# Mutations in a minibinder against a bacterial addiction module antidote protein

The binder covers a mostly helical surface of its target, a bacterial addiction module antidote protein. This surface runs from an N-terminal loop, across a patch of aliphatic and aromatic side chains, to a polar region rich in acidic residues.

Target sequence: MSQTLTNFDVAALLDSDEAISEYLSQVLADGDNEEFLRAIGYVLKARGMTQIAKTSGMGRESLYKAFAPGAKPRFETVLKVMHALGIDLYAQPGHVINHPVV

Starting minibinder, 93 residues: SAAEEALAGMSEPERIKKADIGLNFLKIFLRKNYELLEAAGDDEAKKKAIREKAAKKYNGLYKGSLDIAEAVLGEDAPEVQEVKALLDQLLNQ

Folding the sequences together gives this model.
Amino acid sequence: MSQTLTNFDVAALLDSDEAISEYLSQVLADGDNEEFLRAIGYVLKARGMTQIAKTSGMGRESLYKAFAPGAKPRFETVLKVMHALGIDLYAQPGHVINHPVV
Amino acid sequence: SAAEEALAGMSEPERIKKADIGLNFLKIFLRKNYELLEAAGDDEAKKKAIREKAAKKYNGLYKGSLDIAEAVLGEDAPEVQEVKALLDQLLNQ
Repeated sequence: MSQTLTNFDVAALLDSDEAISEYLSQVLADGDNEEFLRAIGYVLKARGMTQIAKTSGMGRESLYKAFAPGAKPRFETVLKVMHALGIDLYAQPGHVINHPVV
Repeated sequence: SAAEEALAGMSEPERIKKADIGLNFLKIFLRKNYELLEAAGDDEAKKKAIREKAAKKYNGLYKGSLDIAEAVLGEDAPEVQEVKALLDQLLNQ
């Protein structure tokens, strides 16, 4: 069952800006907040925790804790980390505009 | 098909890159779920819940990535077959 688990090094699978941004976009569109936070955690490991802590202005331990499994970081923290990762967030319509959601 | 629409207008290198990225997403999804199953140990009710959630997530988020990988790389490509075997093991237990 898990003989190939170690062959799936997540950090190695997220090895370009395009791979990272597409991954985060896909998971975010799903609407599962815990999955999105876990995805950010994988991206942090891929980019390097020390570099992102420096760029975000967060302590390294604070960054680890913010995206540990089960953590519930404030949205401000999420935005700060996304900016440090070089990810721009945009809003776009996600529902039928002529027939507002009931 | 949805895969053909997603690939429309792409060059062959762009198609290959999109397929490779999609396979990477599937591998991350697989690793996460196998870790959850391992952590559940002998708790069969918890393992069943993990598999049911994984199946829903696969159909809603990751099936398109497999479809694209199959369309671009071929159903018999070793990397596609590896992912499919692990998906079957995850979702059909």

The structures and effects described here all come from computational prediction, and no binding has been measured. The binder's second helix supplies most of the starting interface, with Ile28 lying against target Leu13, Leu14, Tyr23 and Tyr42. Each variant is made from the best design so far and compared with it.

## Leucine 61 to arginine

Swapping in arginine for leucine 61 is predicted to leave binding about as strong. The leucine, in a binder loop, rests against target Gln26 and Asp30. Arginine could in principle pair with that aspartate, but the variant cannot be placed reliably on the target, and leucine stays.

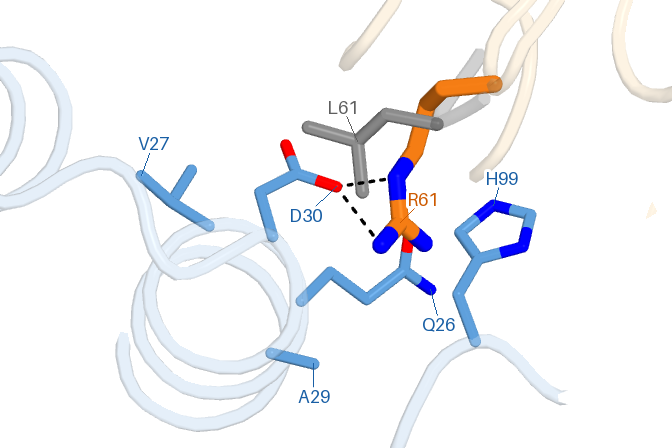
Leucine 61 to arginine near target Gln26 and Asp30, with the old side chain gray, the new one orange and target residues blue. Each close-up shows one of several predicted models, with close polar atoms joined by dashes; the text goes by what most predictions agree on, which may be fewer bonds.

## Tyrosine 34 to arginine

With tyrosine 34 mutated to arginine, predicted affinity worsens. Tyr34, on the binder's second helix, touches target Met1 and Leu5. A charged group plausibly suits these nonpolar neighbours less than a ring does, although the new pose is uncertain. Tyrosine is retained.

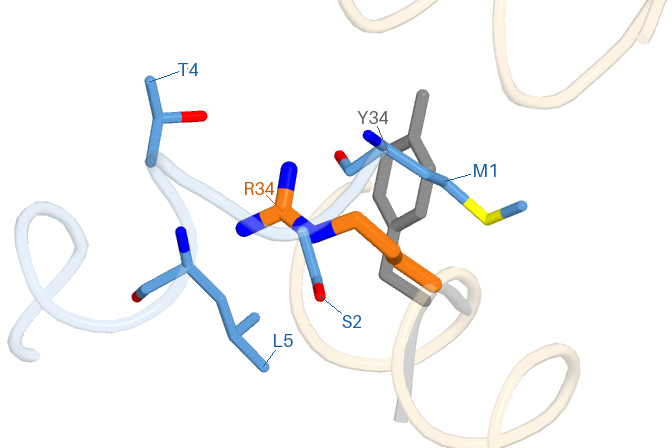
Tyrosine 34 to arginine, laid onto the earlier pose, near target Met1, Thr4 and Leu5.

## Lysine 32 to arginine

The lysine 32 to arginine form is expected to grip the target about as tightly. The lysine, also on the second helix, forms a salt bridge with target Glu35 and lies against target Arg38. Arginine preserves the charge, which may explain the tie, but its contacts are unresolved. It is not adopted.

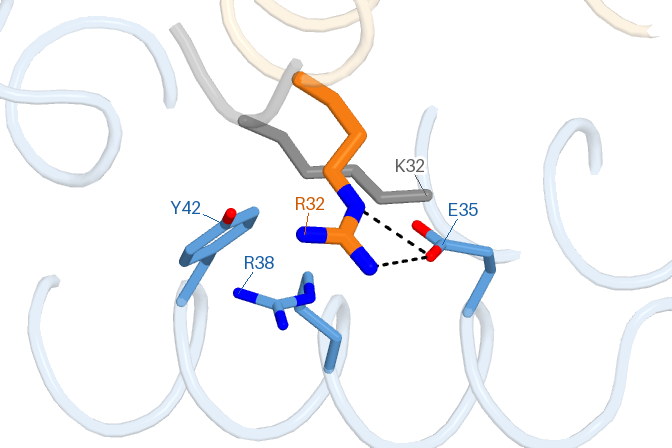
Lysine 32 to arginine beside target Glu35, Arg38 and Tyr42.

## Lysine 27 to tryptophan

Replacing lysine 27 with tryptophan is predicted to make a weaker binder. From the second helix, the lysine lies along target Phe8 and Leu13. A rigid indole may fit there less easily than a flexible chain, though no dependable pose supports this reading. Lysine remains.

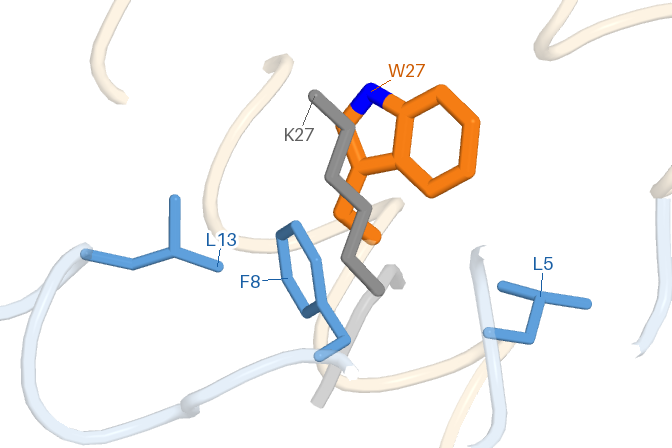
Lysine 27 to tryptophan near target Leu5, Phe8 and Leu13.

## Glutamine 89 to alanine

On mutation of glutamine 89 to alanine, computed affinity is maintained. This fifth-helix glutamine only grazes target Met1, so there is probably little to lose. The variant's placement is uncertain, and it is set aside.

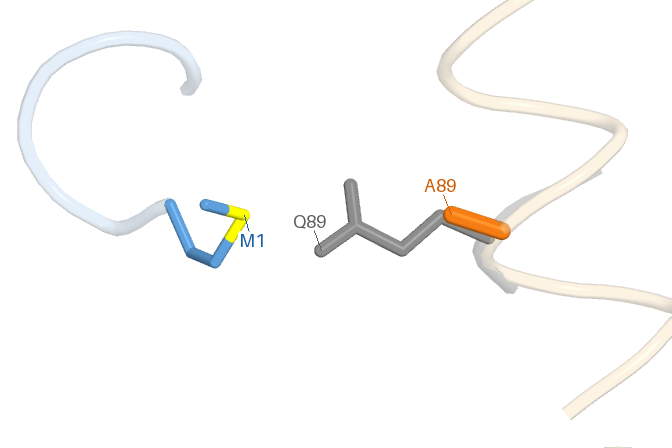
Glutamine 89 to alanine near target Met1.

## Phenylalanine 25 to isoleucine

The phenylalanine 25 to isoleucine form grips more tightly in the prediction. On the second helix, phenylalanine contacts target Glu22, Tyr23 and Gln26. Isoleucine keeps Glu22 and Tyr23, while Gln26 gains a hydrogen bond from binder Ser65. The smaller side chain may let neighbouring groups settle more favorably. This becomes the best design so far.

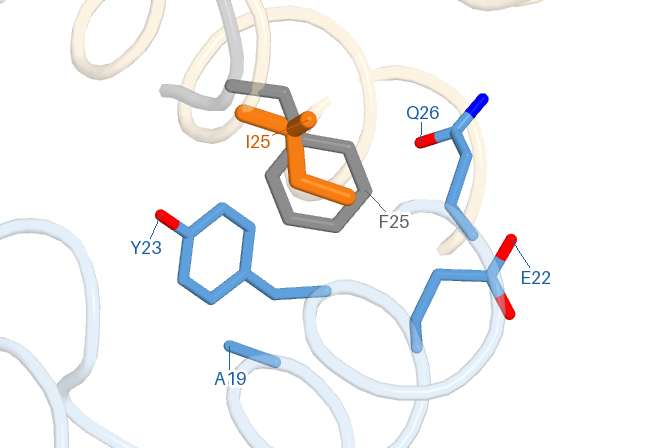
Phenylalanine 25 to isoleucine among target Glu22, Tyr23 and Gln26.

## Isoleucine 25 to phenylalanine, lysine 32 to arginine and leucine 61 to lysine

Changing isoleucine 25 to phenylalanine, lysine 32 to arginine and leucine 61 to lysine is predicted to give a comparable binder. The pose shifts: binder Phe25 touches target Gln26, Arg32 reaches target Tyr42, and Lys61 forms a salt bridge with target Asp30. Packing against target Glu18 is lost. The gains may offset a cost of restoring phenylalanine, but the effects cannot be separated, and none of the mutations is kept.

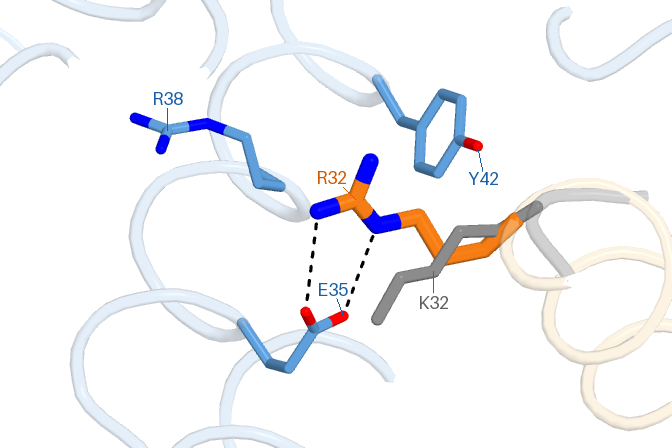
Lysine 32 to arginine in the combined variant, with target Glu35, Arg38 and Tyr42.

## Lysine 17 to asparagine

With lysine 17 mutated to asparagine, modelled affinity holds steady. This second-helix position exchanges packing against target Glu18 for a hydrogen bond to it, apparently an even trade despite new salt bridges elsewhere. Lysine stays.

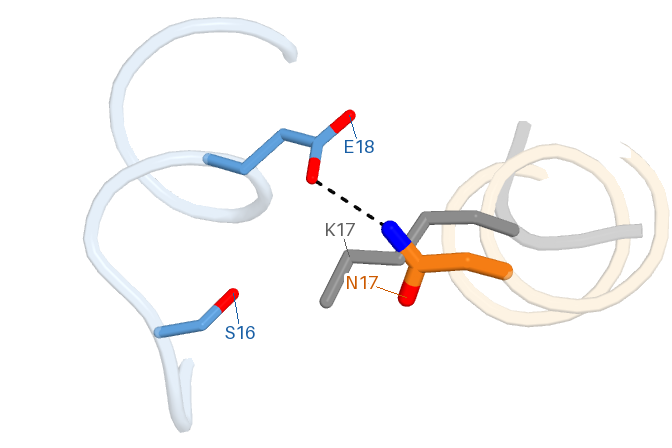
Lysine 17 to asparagine near target Ser16 and Glu18.

## Leucine 61 to methionine

The leucine 61 to methionine form is expected to hold the target about as firmly. Methionine, similarly nonpolar, keeps the contact with target Asp30 but gives up target Gln26, which binder Ile25 now touches. The mutation is not carried forward.

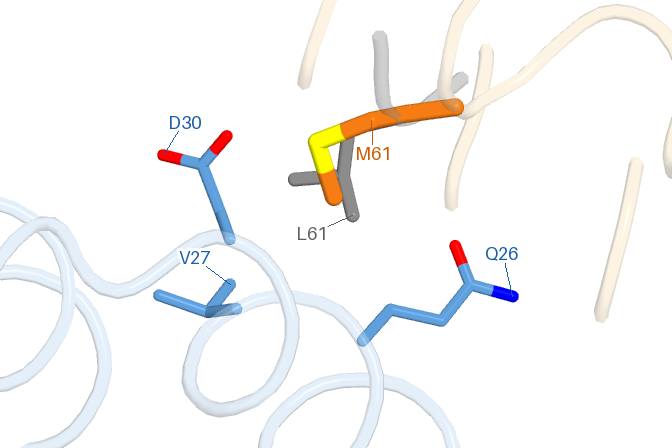
Leucine 61 to methionine beside target Gln26, Val27 and Asp30.

## Asparagine 24 to alanine

Swapping asparagine 24 for alanine leaves predicted binding much the same. The second-helix asparagine forms a hydrogen bond to the backbone of target Leu13, whereas alanine meets target Phe8 in a shifted pose. New contacts, including a salt bridge from binder Lys17 to target Asp15, may compensate. Asparagine is retained.

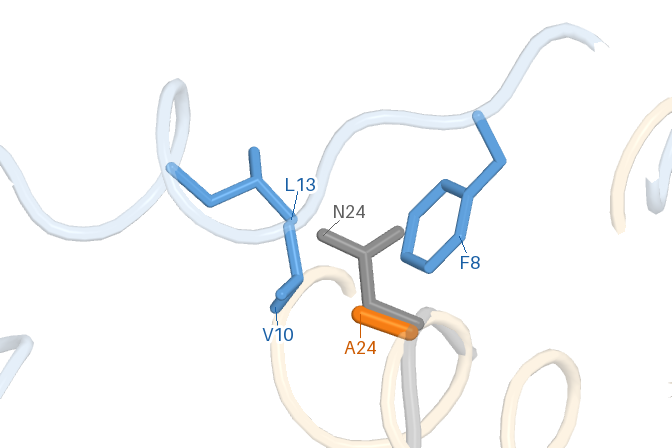
Asparagine 24 to alanine, with the old binder laid onto the new pose, near target Phe8, Val10 and Leu13.

## Lysine 32 to aspartate

On mutation of lysine 32 to aspartate, predicted affinity improves greatly. Lysine pairs with target Glu35 but sits close to the positive charge of target Arg38. Aspartate instead forms a salt bridge with Arg38 and a hydrogen bond with target Tyr42, which appear to outweigh its own proximity to target Glu35.

The surrounding interface also grows. Binder Glu35 bonds to target Tyr42, binder Leu36 meets target Arg38, and binder Lys53 pairs with target Asp32. The mutation is carried forward with Ile25.

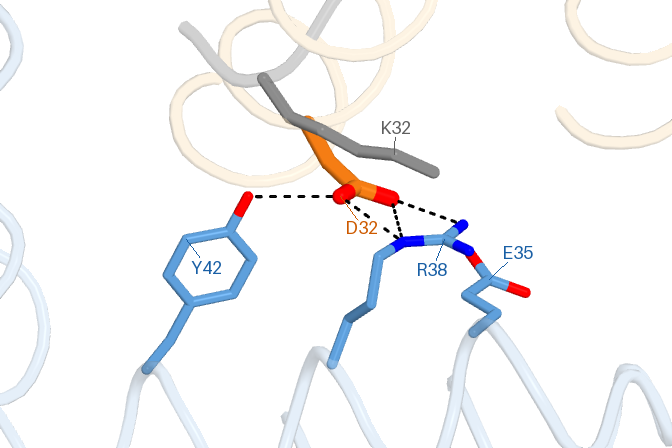
Lysine 32 to aspartate beside target Glu35, Arg38 and Tyr42.

## Alanine 6 to glutamate

The alanine 6 to glutamate form is modelled to grip about as tightly. Neither residue at this first-helix position makes lasting contact with the target, and alanine remains.

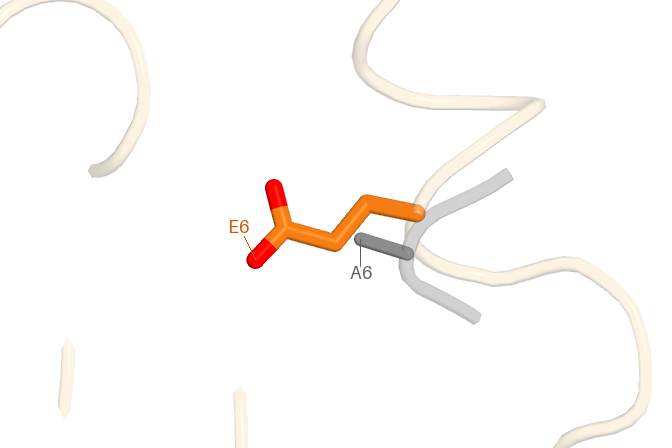
Alanine 6 to glutamate, with no target residue near enough to be drawn.

## Leucine 61 to histidine

Replacing leucine 61 with histidine is predicted to make a stronger binder. Both side chains rest against target Asp30, so the contacts do not explain the gain. Histidine joins the best design so far.

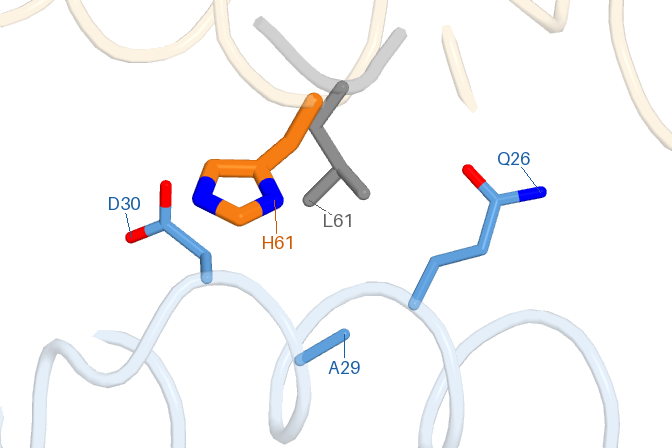
Leucine 61 to histidine near target Gln26, Ala29 and Asp30.

## Isoleucine 21 to arginine, asparagine 24 to alanine and aspartate 32 to arginine

With isoleucine 21 mutated to arginine, asparagine 24 to alanine and aspartate 32 to arginine, computed affinity falls sharply. Along the binder's second helix, Arg21 pairs with target Glu18 but loses isoleucine's contacts with target Ala19 and Glu22, and Ala24 lacks the bond to target Leu13. Binder Arg32 leaves target Arg38 and Tyr42 for target Val27, Asp30 and Glu35. Losing the aspartate probably contributes, although no single mutation can be assigned the whole decline. All three are dropped.

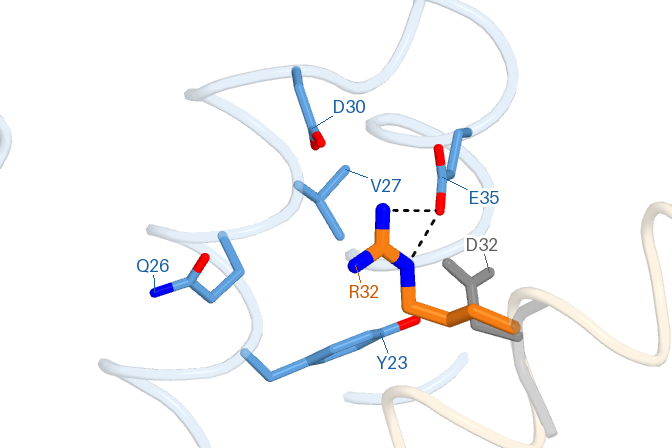
Aspartate 32 to arginine, with the old binder laid onto the new pose, near target Val27, Asp30 and Glu35.

## Aspartate 32 to methionine

The aspartate 32 to methionine form is predicted to grip less tightly. Methionine still touches target Arg38 and Tyr42, but without the salt bridge or hydrogen bond. Even with binder Glu35 now pairing with Arg38, filling the space seems a poor substitute for a carboxylate here. Aspartate stays.

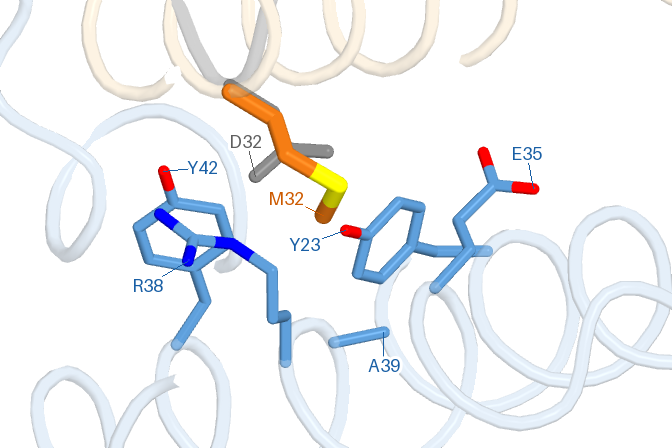
Aspartate 32 to methionine among target Glu35, Arg38 and Tyr42.

## Leucine 30 to isoleucine, arginine 31 to glutamine and serine 65 to asparagine

Changing leucine 30 to isoleucine, arginine 31 to glutamine and serine 65 to asparagine is expected to yield a stronger binder. On the second helix, Ile30 gives up leucine's contacts with target Leu5 and Phe8 and only brushes target Thr6. Binder Gln31 stays against target Val10 but bonds to the target backbone at Thr6 instead of Phe8. Asn65, on the fourth helix, preserves the hydrogen bond to target Gln26. Elsewhere, binder Lys57 and Tyr62 gain contacts with target Asp30, and His61 with target Ala29. The credit belongs to the set, which is kept whole.

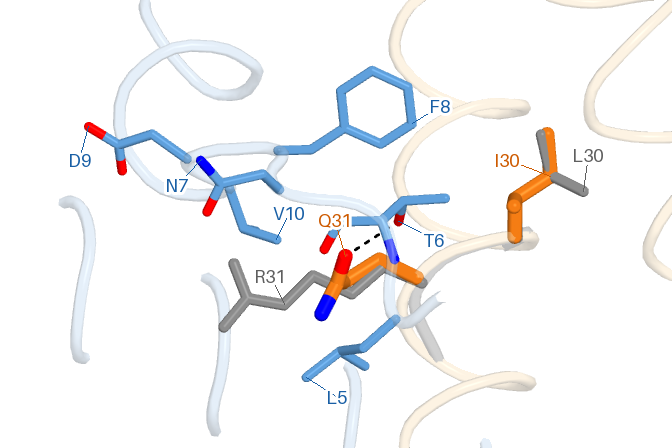
Arginine 31 to glutamine and leucine 30 to isoleucine near target Leu5, Thr6, Phe8 and Val10.

## The resulting design

The best design overall carries Ile25, Ile30, Gln31, Asp32, His61 and Asn65. It is predicted to bind far better than the starting design, with a confidently modelled interface.

Final sequence: SAAEEALAGMSEPERIKKADIGLNILKIFIQDNYELLEAAGDDEAKKKAIREKAAKKYNGHYKGNLDIAEAVLGEDAPEVQEVKALLDQLLNQ

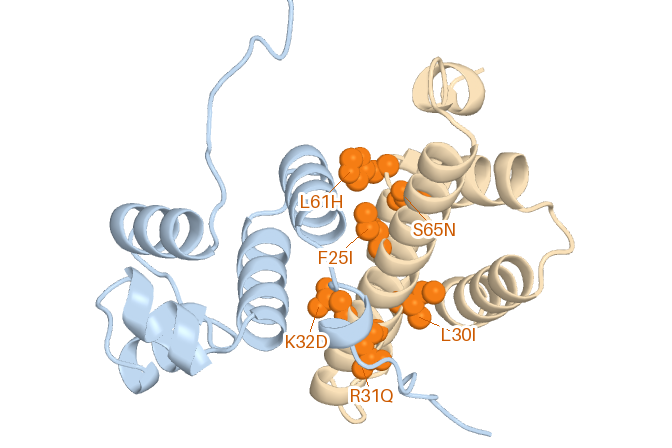
The final complex, with the target pale blue, the binder pale orange and side chains that differ from the start as orange spheres.

The predictions favor a helix that presents aliphatic side chains at binder positions 21, 25 and 28 to the target surface around Leu13, Ala19 and Tyr23. The clearest preference is for aspartate at binder position 32, facing target Arg38 and Tyr42: although the site is largely acidic, this spot appears to suit a negative charge. Toward the target's N-terminus, the favored binder keeps a slender Lys27 and an aromatic Tyr34, with the amides of Asn24 and Gln31 bonding to the target backbone, though Asn24 appears replaceable.

Along the acidic edge, binder Lys53 and Lys57 supply salt bridges, while His61, Tyr62 and Asn65 offer polar groups around target Gln26 and Asp30. The predictions disfavor tryptophan at binder position 27, arginine at 34, and a positive residue or methionine in place of aspartate at 32, and they show little response to the mutations tried at peripheral positions 6, 17 and 89.